Shaping a nanobody against a Neisseriaceae periplasmic protein

The starting design is a nanobody that lays all three CDR loops against the helices and neighboring loops of its target, a periplasmic protein from Neisseriaceae. All structures and outcomes here are computed, not measured.

Target: MENAVFAVLKPYFVPHFLSVFLLVYSSLIYAAPVSSMQLDDFHPNCDVRQLGLTQSQQNSLRKIRSEYRQAADKAYRKTVRSDRTRRQTIIKILSGNMFDQNAARDYVENRYLPNMDFAVDELAIQYRFYQLLNDRQRQQWLATCLR

Starting nanobody: EVQLVESGGGLVQPGGSLRLSCAASGFSIIYYYAIHWVRRAPGKGEELVARITVRYGTTYYADSVKGRFTISADISKNTAYLQMNSLRVEDTAVYYCARGPALEFLVRGISDLDHWGQGTLVTVSS

Modelled complex:
């Protein structure tokens, strides 16, 4: 009963005098997804097993998982490439005699473009999954998984 | 290449604690993949114990471990952790970390995870 409480969202889970420390960690973890470009239109913990997928639909879902993996690996490689020169690019922008608006815009675009492209790929995956569903499954999916 | 390496298993008495580590390489645990802890007890099937999806800021715990186990990640080390407290004899198992898509609906079961570590043994006994 005296276990620490999360000060903001979960008062029953964090008893004790550690609550200040856990409150800070809880706030940081809960409030800040790593990327602002991910789609939050769908509930992250949605469970497709409740839709009663047929064997054919389940086989198609295996293909969609493979497509996700390919898209994720591509996005990771683009992110790694863009990060290689990040520090040098920032130093160059800051060190100039005048602020170079075009260089700054190019840097910002190159930093976020892989995540924007991946967000489109995520939506394409949601589309392919939705197309597999019959009308009843679609109604159930939208009611429970779409925000 | 993609690798997951578990460590931190061992022998512990009931009521004790252990922290397991899952060091990932060849992909980021931050953006595109979720990390899962799965356990296999002797003579039993596999049980998803916990999942962390850093991209969406979500966690999952099996009912059998809620309130006792905590999953977390250290972004700078590309490493996930499973803190196991109040351990019971029933927690005795080989513990594996595995990855799957950060879109959680694509993972219907443990067989949908595409890369696995080799496992670390946790034994809880007097």
């Amino acid at each position: 009963m005296e276990n620490a409480v999360f000060a903001v969202l979960k008062p029953y889970f964090v008893p004790h005098f550690l609550s200040v420390f856990l409150l800070v960690y809880s706030s940081l973890i809960y409030a800040a997804p790593v990327s602002s470009m991910q789609l939050d239109d769908f509930h992250p913990n949605c469970d497709v097993r409740q839709l009663g997928l047929t064997q054919s639909q389940q086989n198609s879902l295996r293909k969609i998982r493979s497509e996700y993996r390919q898209a994720a690996d591509k996005a990771y490689r683009k992110t790694v490439r863009s990060d290689r020169t990040r520090r040098q690019t920032i130093i160059k922008i800051l060190s100039g005699n005048m602020f170079d608006q075009n260089a700054a815009r190019d840097y910002v675009e190159n930093r976020y473009l892989p995540n924007m492209d991946f967000a489109v790929d995520e939506l394409a995956i949601q589309y392919r999954f939705y197309q597999l569903l019959n009308d009843r499954q679609r109604q159930q999916w939208l009611a429970t998984c779409l925000r | 290449e993609v690798q997951l390496v578990e460590s931190g298993g061992g022998l512990v008495q009931p009521g004790g604690s252990l922290r397991l580590s899952c060091a990932a390489s060849g992909f980021s645990i931050i953006y595109y993949y979720a990390i899962h802890w799965v356990r296999r007890a002797p003579g039993k099937g596999e049980e998803l114990v916990a999942r962390i999806t850093v991209r969406y800021g979500t966690t999952y715990y099996a009912d059998s471990v809620k309130g006792r186990f905590t999953i977390s990640a250290d972004i700078s080390k590309n490493t996930a952790y499973l803190q196991m407290n109040s351990l019971r004899v029933e927690d005795t198992a080989v513990y594996y970390c595995a990855r799957g898509p950060a879109l959680e609906f694509l993972v219907r079961g443990i067989s949908d995870l595409d890369h696995w570590g080799q496992g670390t043994l946790v034994t809880v006994s007097s």

Numbering runs sequentially along each chain, without an antibody scheme. In CDR1, Y32 nestles among target A72, A75, Y76 and F118. In CDR2, R55 and Y56 both engage target E122. CDR3 sets L103, F105 and L106 against a largely hydrophobic surface that includes target V48, Y68, I125 and F129, while its D112 and D114 pair with target R65 and R69. This design is the first baseline.

1. Y56K+L106T is predicted to bind more weakly. Lysine forms a salt bridge with target E122 but gives up the tyrosine's contact with P44. The smaller threonine leaves target Y68, and its backbone hydrogen bond moves from R65 to C46 as the nanobody shifts. Lost hydrophobic contact may outweigh the new charge pair.

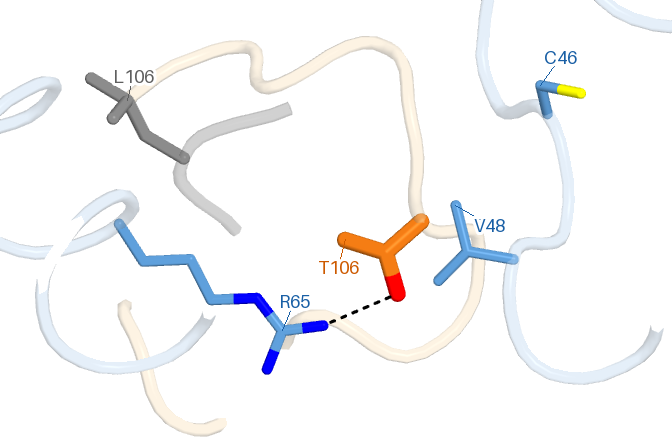
L106T near target C46, V48 and R65, with the old binder overlaid on the new pose, the old side chain gray, the new orange and target residues blue. In every panel, a dashed line is a polar contact in that particular model; only those that persist from model to model count as bonds in the text.

2. F27V+S28A+F105L+D112Q is computed to be strongly unfavorable. No reliable binding arrangement emerges, so only the old contacts offer clues. Binder F105 rests against target V48, Q126 and F129, and binder D112 pairs with target R65; removing that ring or that charge could be costly.

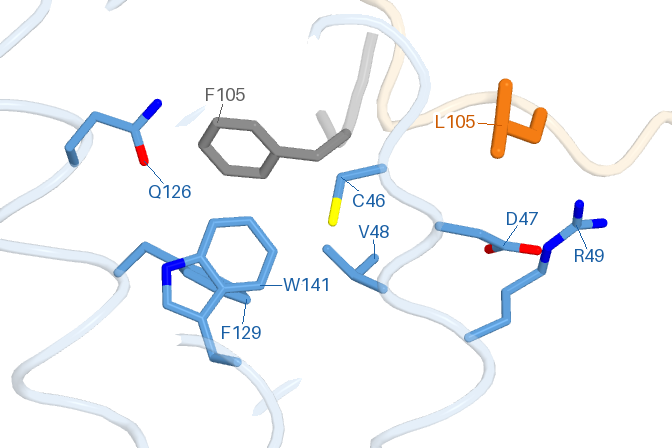
F105L overlaid on the baseline pose, near target V48, Q126, F129 and W141.

3. With Y56N+A102F, predicted binding is weaker. Asparagine loses the tyrosine's contacts with target P44 and E122. Phenylalanine reaches target Q38, but the pose moves and this position's backbone hydrogen bond to target Y68 disappears, suggesting that the ring is hard to accommodate.

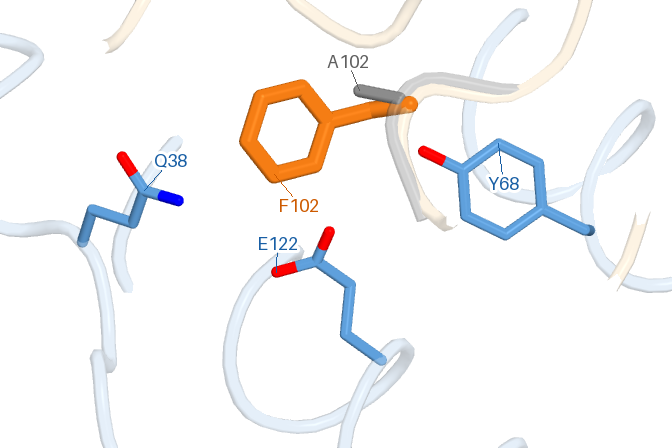
A102F with target Q38, Y68 and E122.

4. Y32I+R55H is predicted to bind far more weakly, and the complex cannot be modelled with confidence. Isoleucine lacks both the tyrosine's ring and the hydroxyl that can bond to target T79 and N115. Histidine, short and mostly neutral, is unlikely to preserve the salt bridge to target E122. Either swap could be responsible.

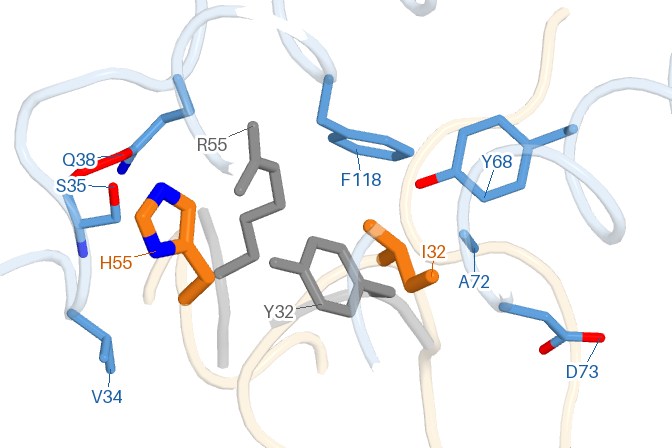
Y32I+R55H overlaid on the baseline pose, near target Q38, Y68, A72 and F118.

5. Y32H+Y56K+T58I+E104D leaves predicted binding about the same, and the baseline stands. Histidine keeps target Y68, A72 and F118 but loses the tyrosine's other partners, while lysine only grazes target Q38. Aspartate gains hydrogen bonds to the backbone of target N45 and C46, which may offset those losses.

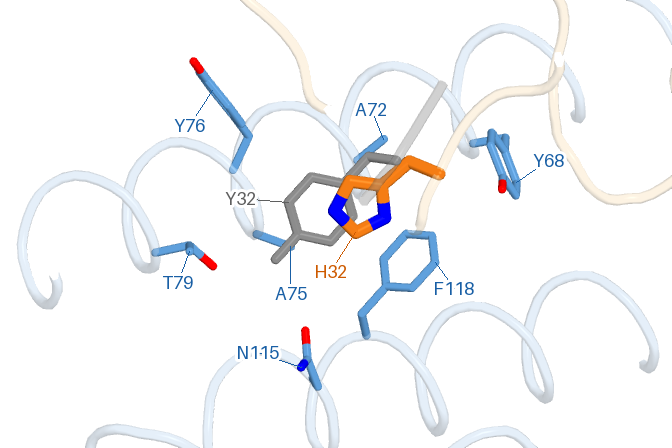
Y32H among target Y68, A72, Y76, T79, N115 and F118.

6. L103K+E104L is computed to be unfavorable. Lysine gains a salt bridge to target E122 but leaves I125, and the new leucine only brushes target P44. In the shifted pose, binder Y32 and A102 lose their backbone hydrogen bonds to target Y68. Charge seems a poor substitute for hydrophobic fit at position 103, although the swaps are not separated.

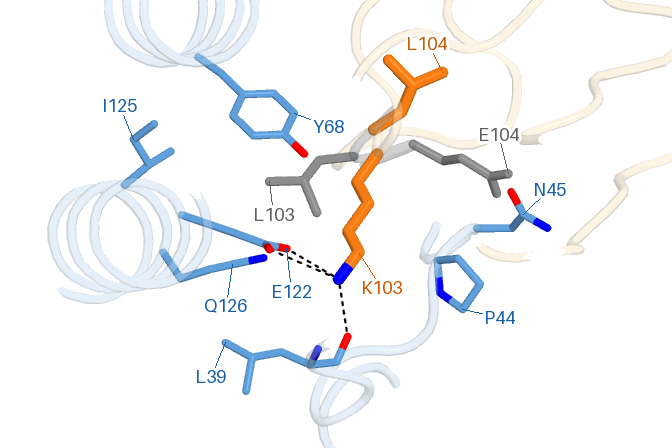
L103K+L104's parent swap E104L, near target P44, Y68, E122 and I125.

7. For F27L+Y33H+E104P+D112Q, predicted binding is far weaker, with no dependable placement on the target. The swaps endanger the hydrogen bonds from binder Y33 to target R69 and D73 and again remove the charge facing target R65. Proline may also distort CDR3.

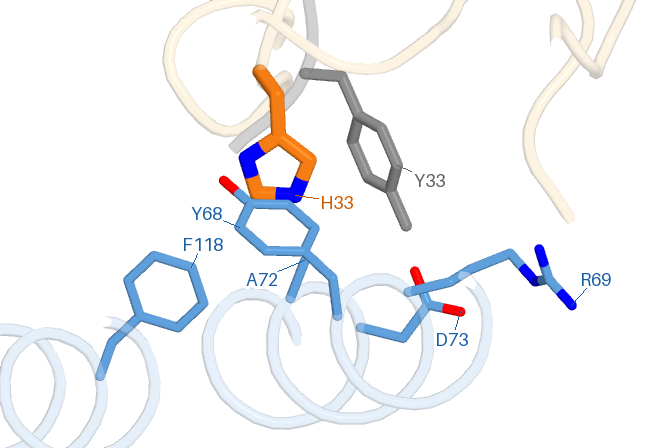
Y33H overlaid on the baseline pose, near target R69, A72 and D73.

8. R99N+A102G+L103R+F105L is computed to be strongly unfavorable, and its pose is too uncertain to interpret. In the baseline, binder L103 and F105 cover target Y68, I125 and F129. Charging one and shrinking the other plausibly disrupts this hydrophobic center.

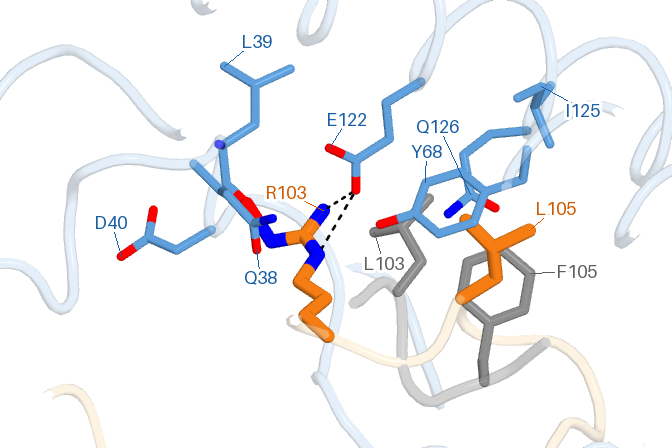
L103R+F105L with target Y68, E122, I125 and Q126.

9. Y56H+P101M is predicted to bind more weakly. Histidine keeps target P44 and trades a hydrogen bond with E122 for one with Q38. Methionine spreads over target R65, Y68 and R69, but binder A102 loses its backbone bond to Y68. The rigid proline may help hold CDR3 in shape.

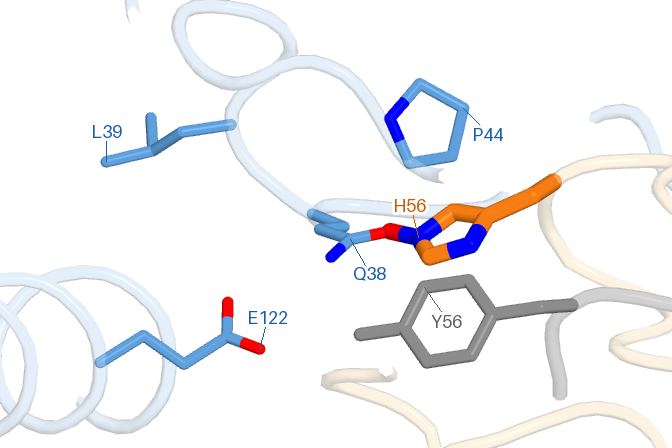
Y56H with target Q38, L39, P44 and E122.

10. Y31R+A102G+E104G+R108E is computed to be unfavorable. Binder R31 gains a hydrogen bond to target N115, and binder E108 a salt bridge to target R65. However, position 108 loses its bond to target Q58, and contact with target P44 thins. The added glycines may also leave CDR3 too flexible.

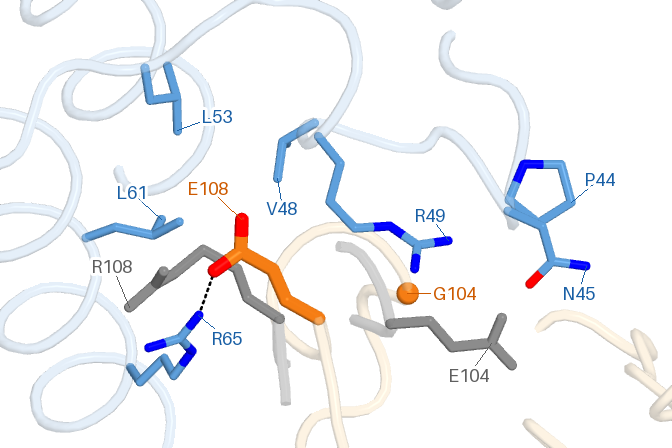
R108E+E104G near target P44, V48, L61 and R65.

11. S28T+R55L+Y56R+A102G weakens predicted binding. Leucine lies against target V34, S35, M37 and Q38, and arginine hydrogen-bonds to Q38, but neither retains its position's link to target E122. Threonine and glycine preserve the earlier contacts with target Y76 and Y68, respectively.

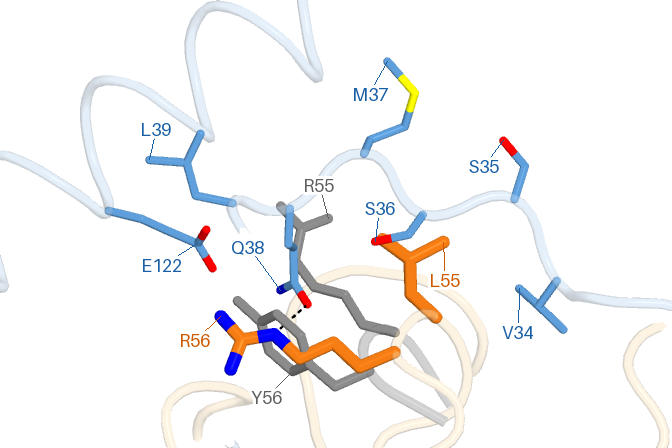
R55L+Y56R near target V34, S35, M37, Q38 and E122.

12. R55L+A102G is predicted to bind more weakly, so this pair is enough for a setback without the previous trial's other swaps. Leucine still touches target Q38 but loses F118 and the E122 salt bridge. Glycine keeps the backbone bond to target Y68, so any cost it carries may come from flexibility.

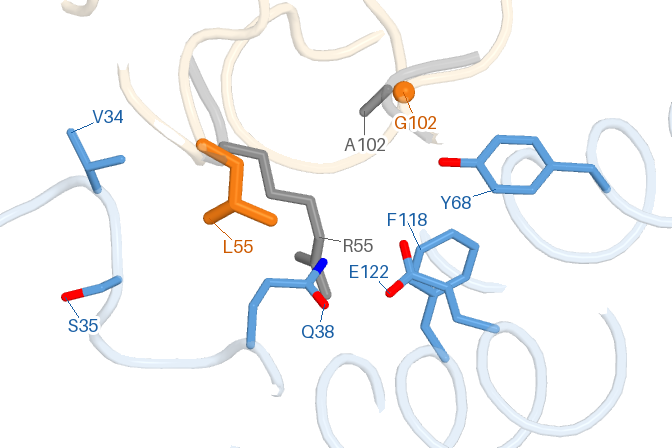
R55L+A102G near target Q38, Y68, F118 and E122.

13. I29S+Y31R is predicted to bind more tightly and becomes the baseline. Serine takes over contact with target Y76 from binder S28, while arginine leaves target V34 and S35 and just reaches N115. The nanobody resettles, bringing its Y33 against target Y68 and its L103 against target E122 and Q126. This seating may explain the gain, though other contacts are lost, including a hydrogen bond to target D73.

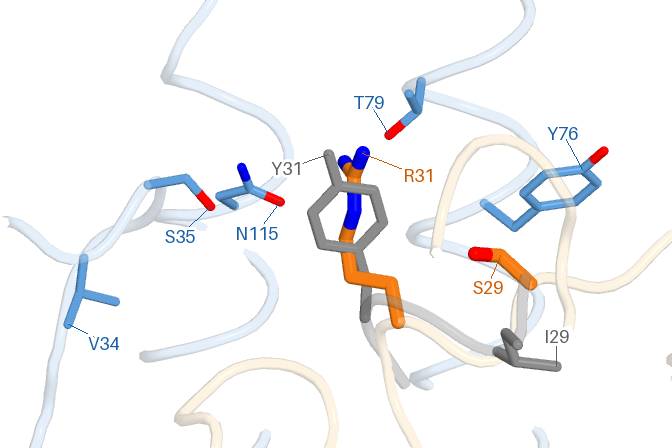
I29S+Y31R near target V34, S35, Y76 and N115.

14. S28T+E104D is computed to be favorable, and both swaps carry forward. Threonine, like the serine before it, only skims target Y76. Aspartate exchanges the glutamate's contact with target P44 for hydrogen bonds to the N45 and C46 backbone, as in trial 5. A repulsive approach between binder R108 and target R65 also disappears. The shorter acid is the likelier contributor, though it is not tested alone.

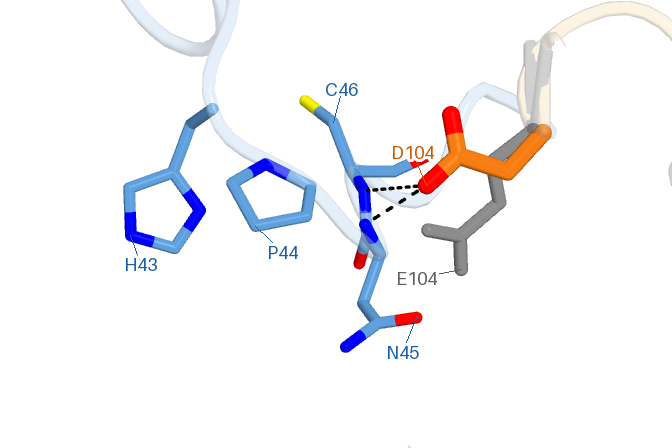
E104D beside target H43, P44, N45 and C46.

15. R55F+Y56R+R108L+G109S is predicted to bind more tightly and is kept. Phenylalanine rests on target M37 and Q38, and the new arginine bonds to the backbone of target L39. Leucine gives up a hydrogen bond to target Q58 but adds L53 to its contacts with Q58 and L61; serine makes no lasting contact. The salt bridge to target E122 is therefore dispensable in this combination, perhaps repaid by better hydrophobic fit.

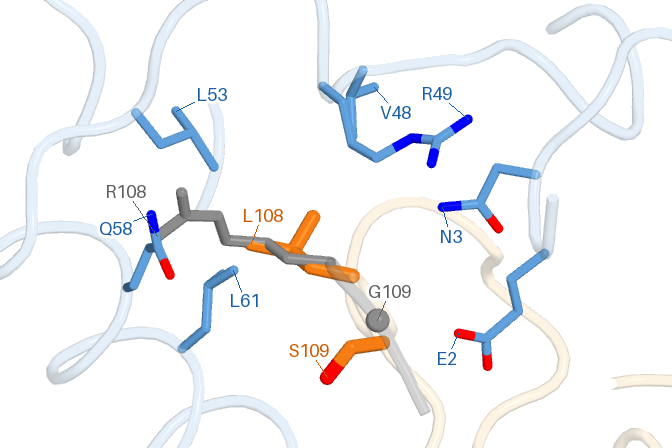
R108L+G109S near target L53, Q58 and L61.

The best design comes from trial 15 and is predicted to bind far more tightly than the start. It carries S28T+I29S+Y31R+R55F+Y56R+E104D+R108L+G109S.

Final nanobody: EVQLVESGGGLVQPGGSLRLSCAASGFTSIRYYAIHWVRRAPGKGEELVARITVFRGTTYYADSVKGRFTISADISKNTAYLQMNSLRVEDTAVYYCARGPALDFLVLSISDLDHWGQGTLVTVSS

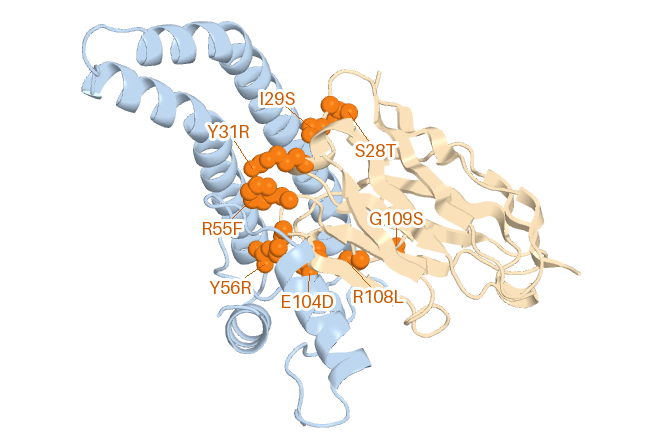
The final complex, with the target pale blue, the binder pale orange and side chains that differ from the start as orange spheres.

The predictions favor a binder with a hydrophobic CDR3 core: L103, F105 and L106 covering target V48, Y68, I125 and F129, with binder P101 and A102 also meeting Y68. Around this core, they favor keeping the aromatic Y32 and Y33 against the helix bearing target A72, and the acidic D112 opposite target R65.

At the edges, the favored combinations supply serine at binder position 29 and arginine at 31, a short acid at 104 for the target's loop backbone, phenylalanine at 55 with arginine at 56 near target Q38, and leucine at 108 beside target L53 and L61. Combinations that put a positive charge at 103, glycine or a ring at 102, a smaller side chain at 105 or 106, or a neutral one at 112 are computed to be unfavorable and are best avoided. Because every trial changes several residues, each single-position preference remains an inference.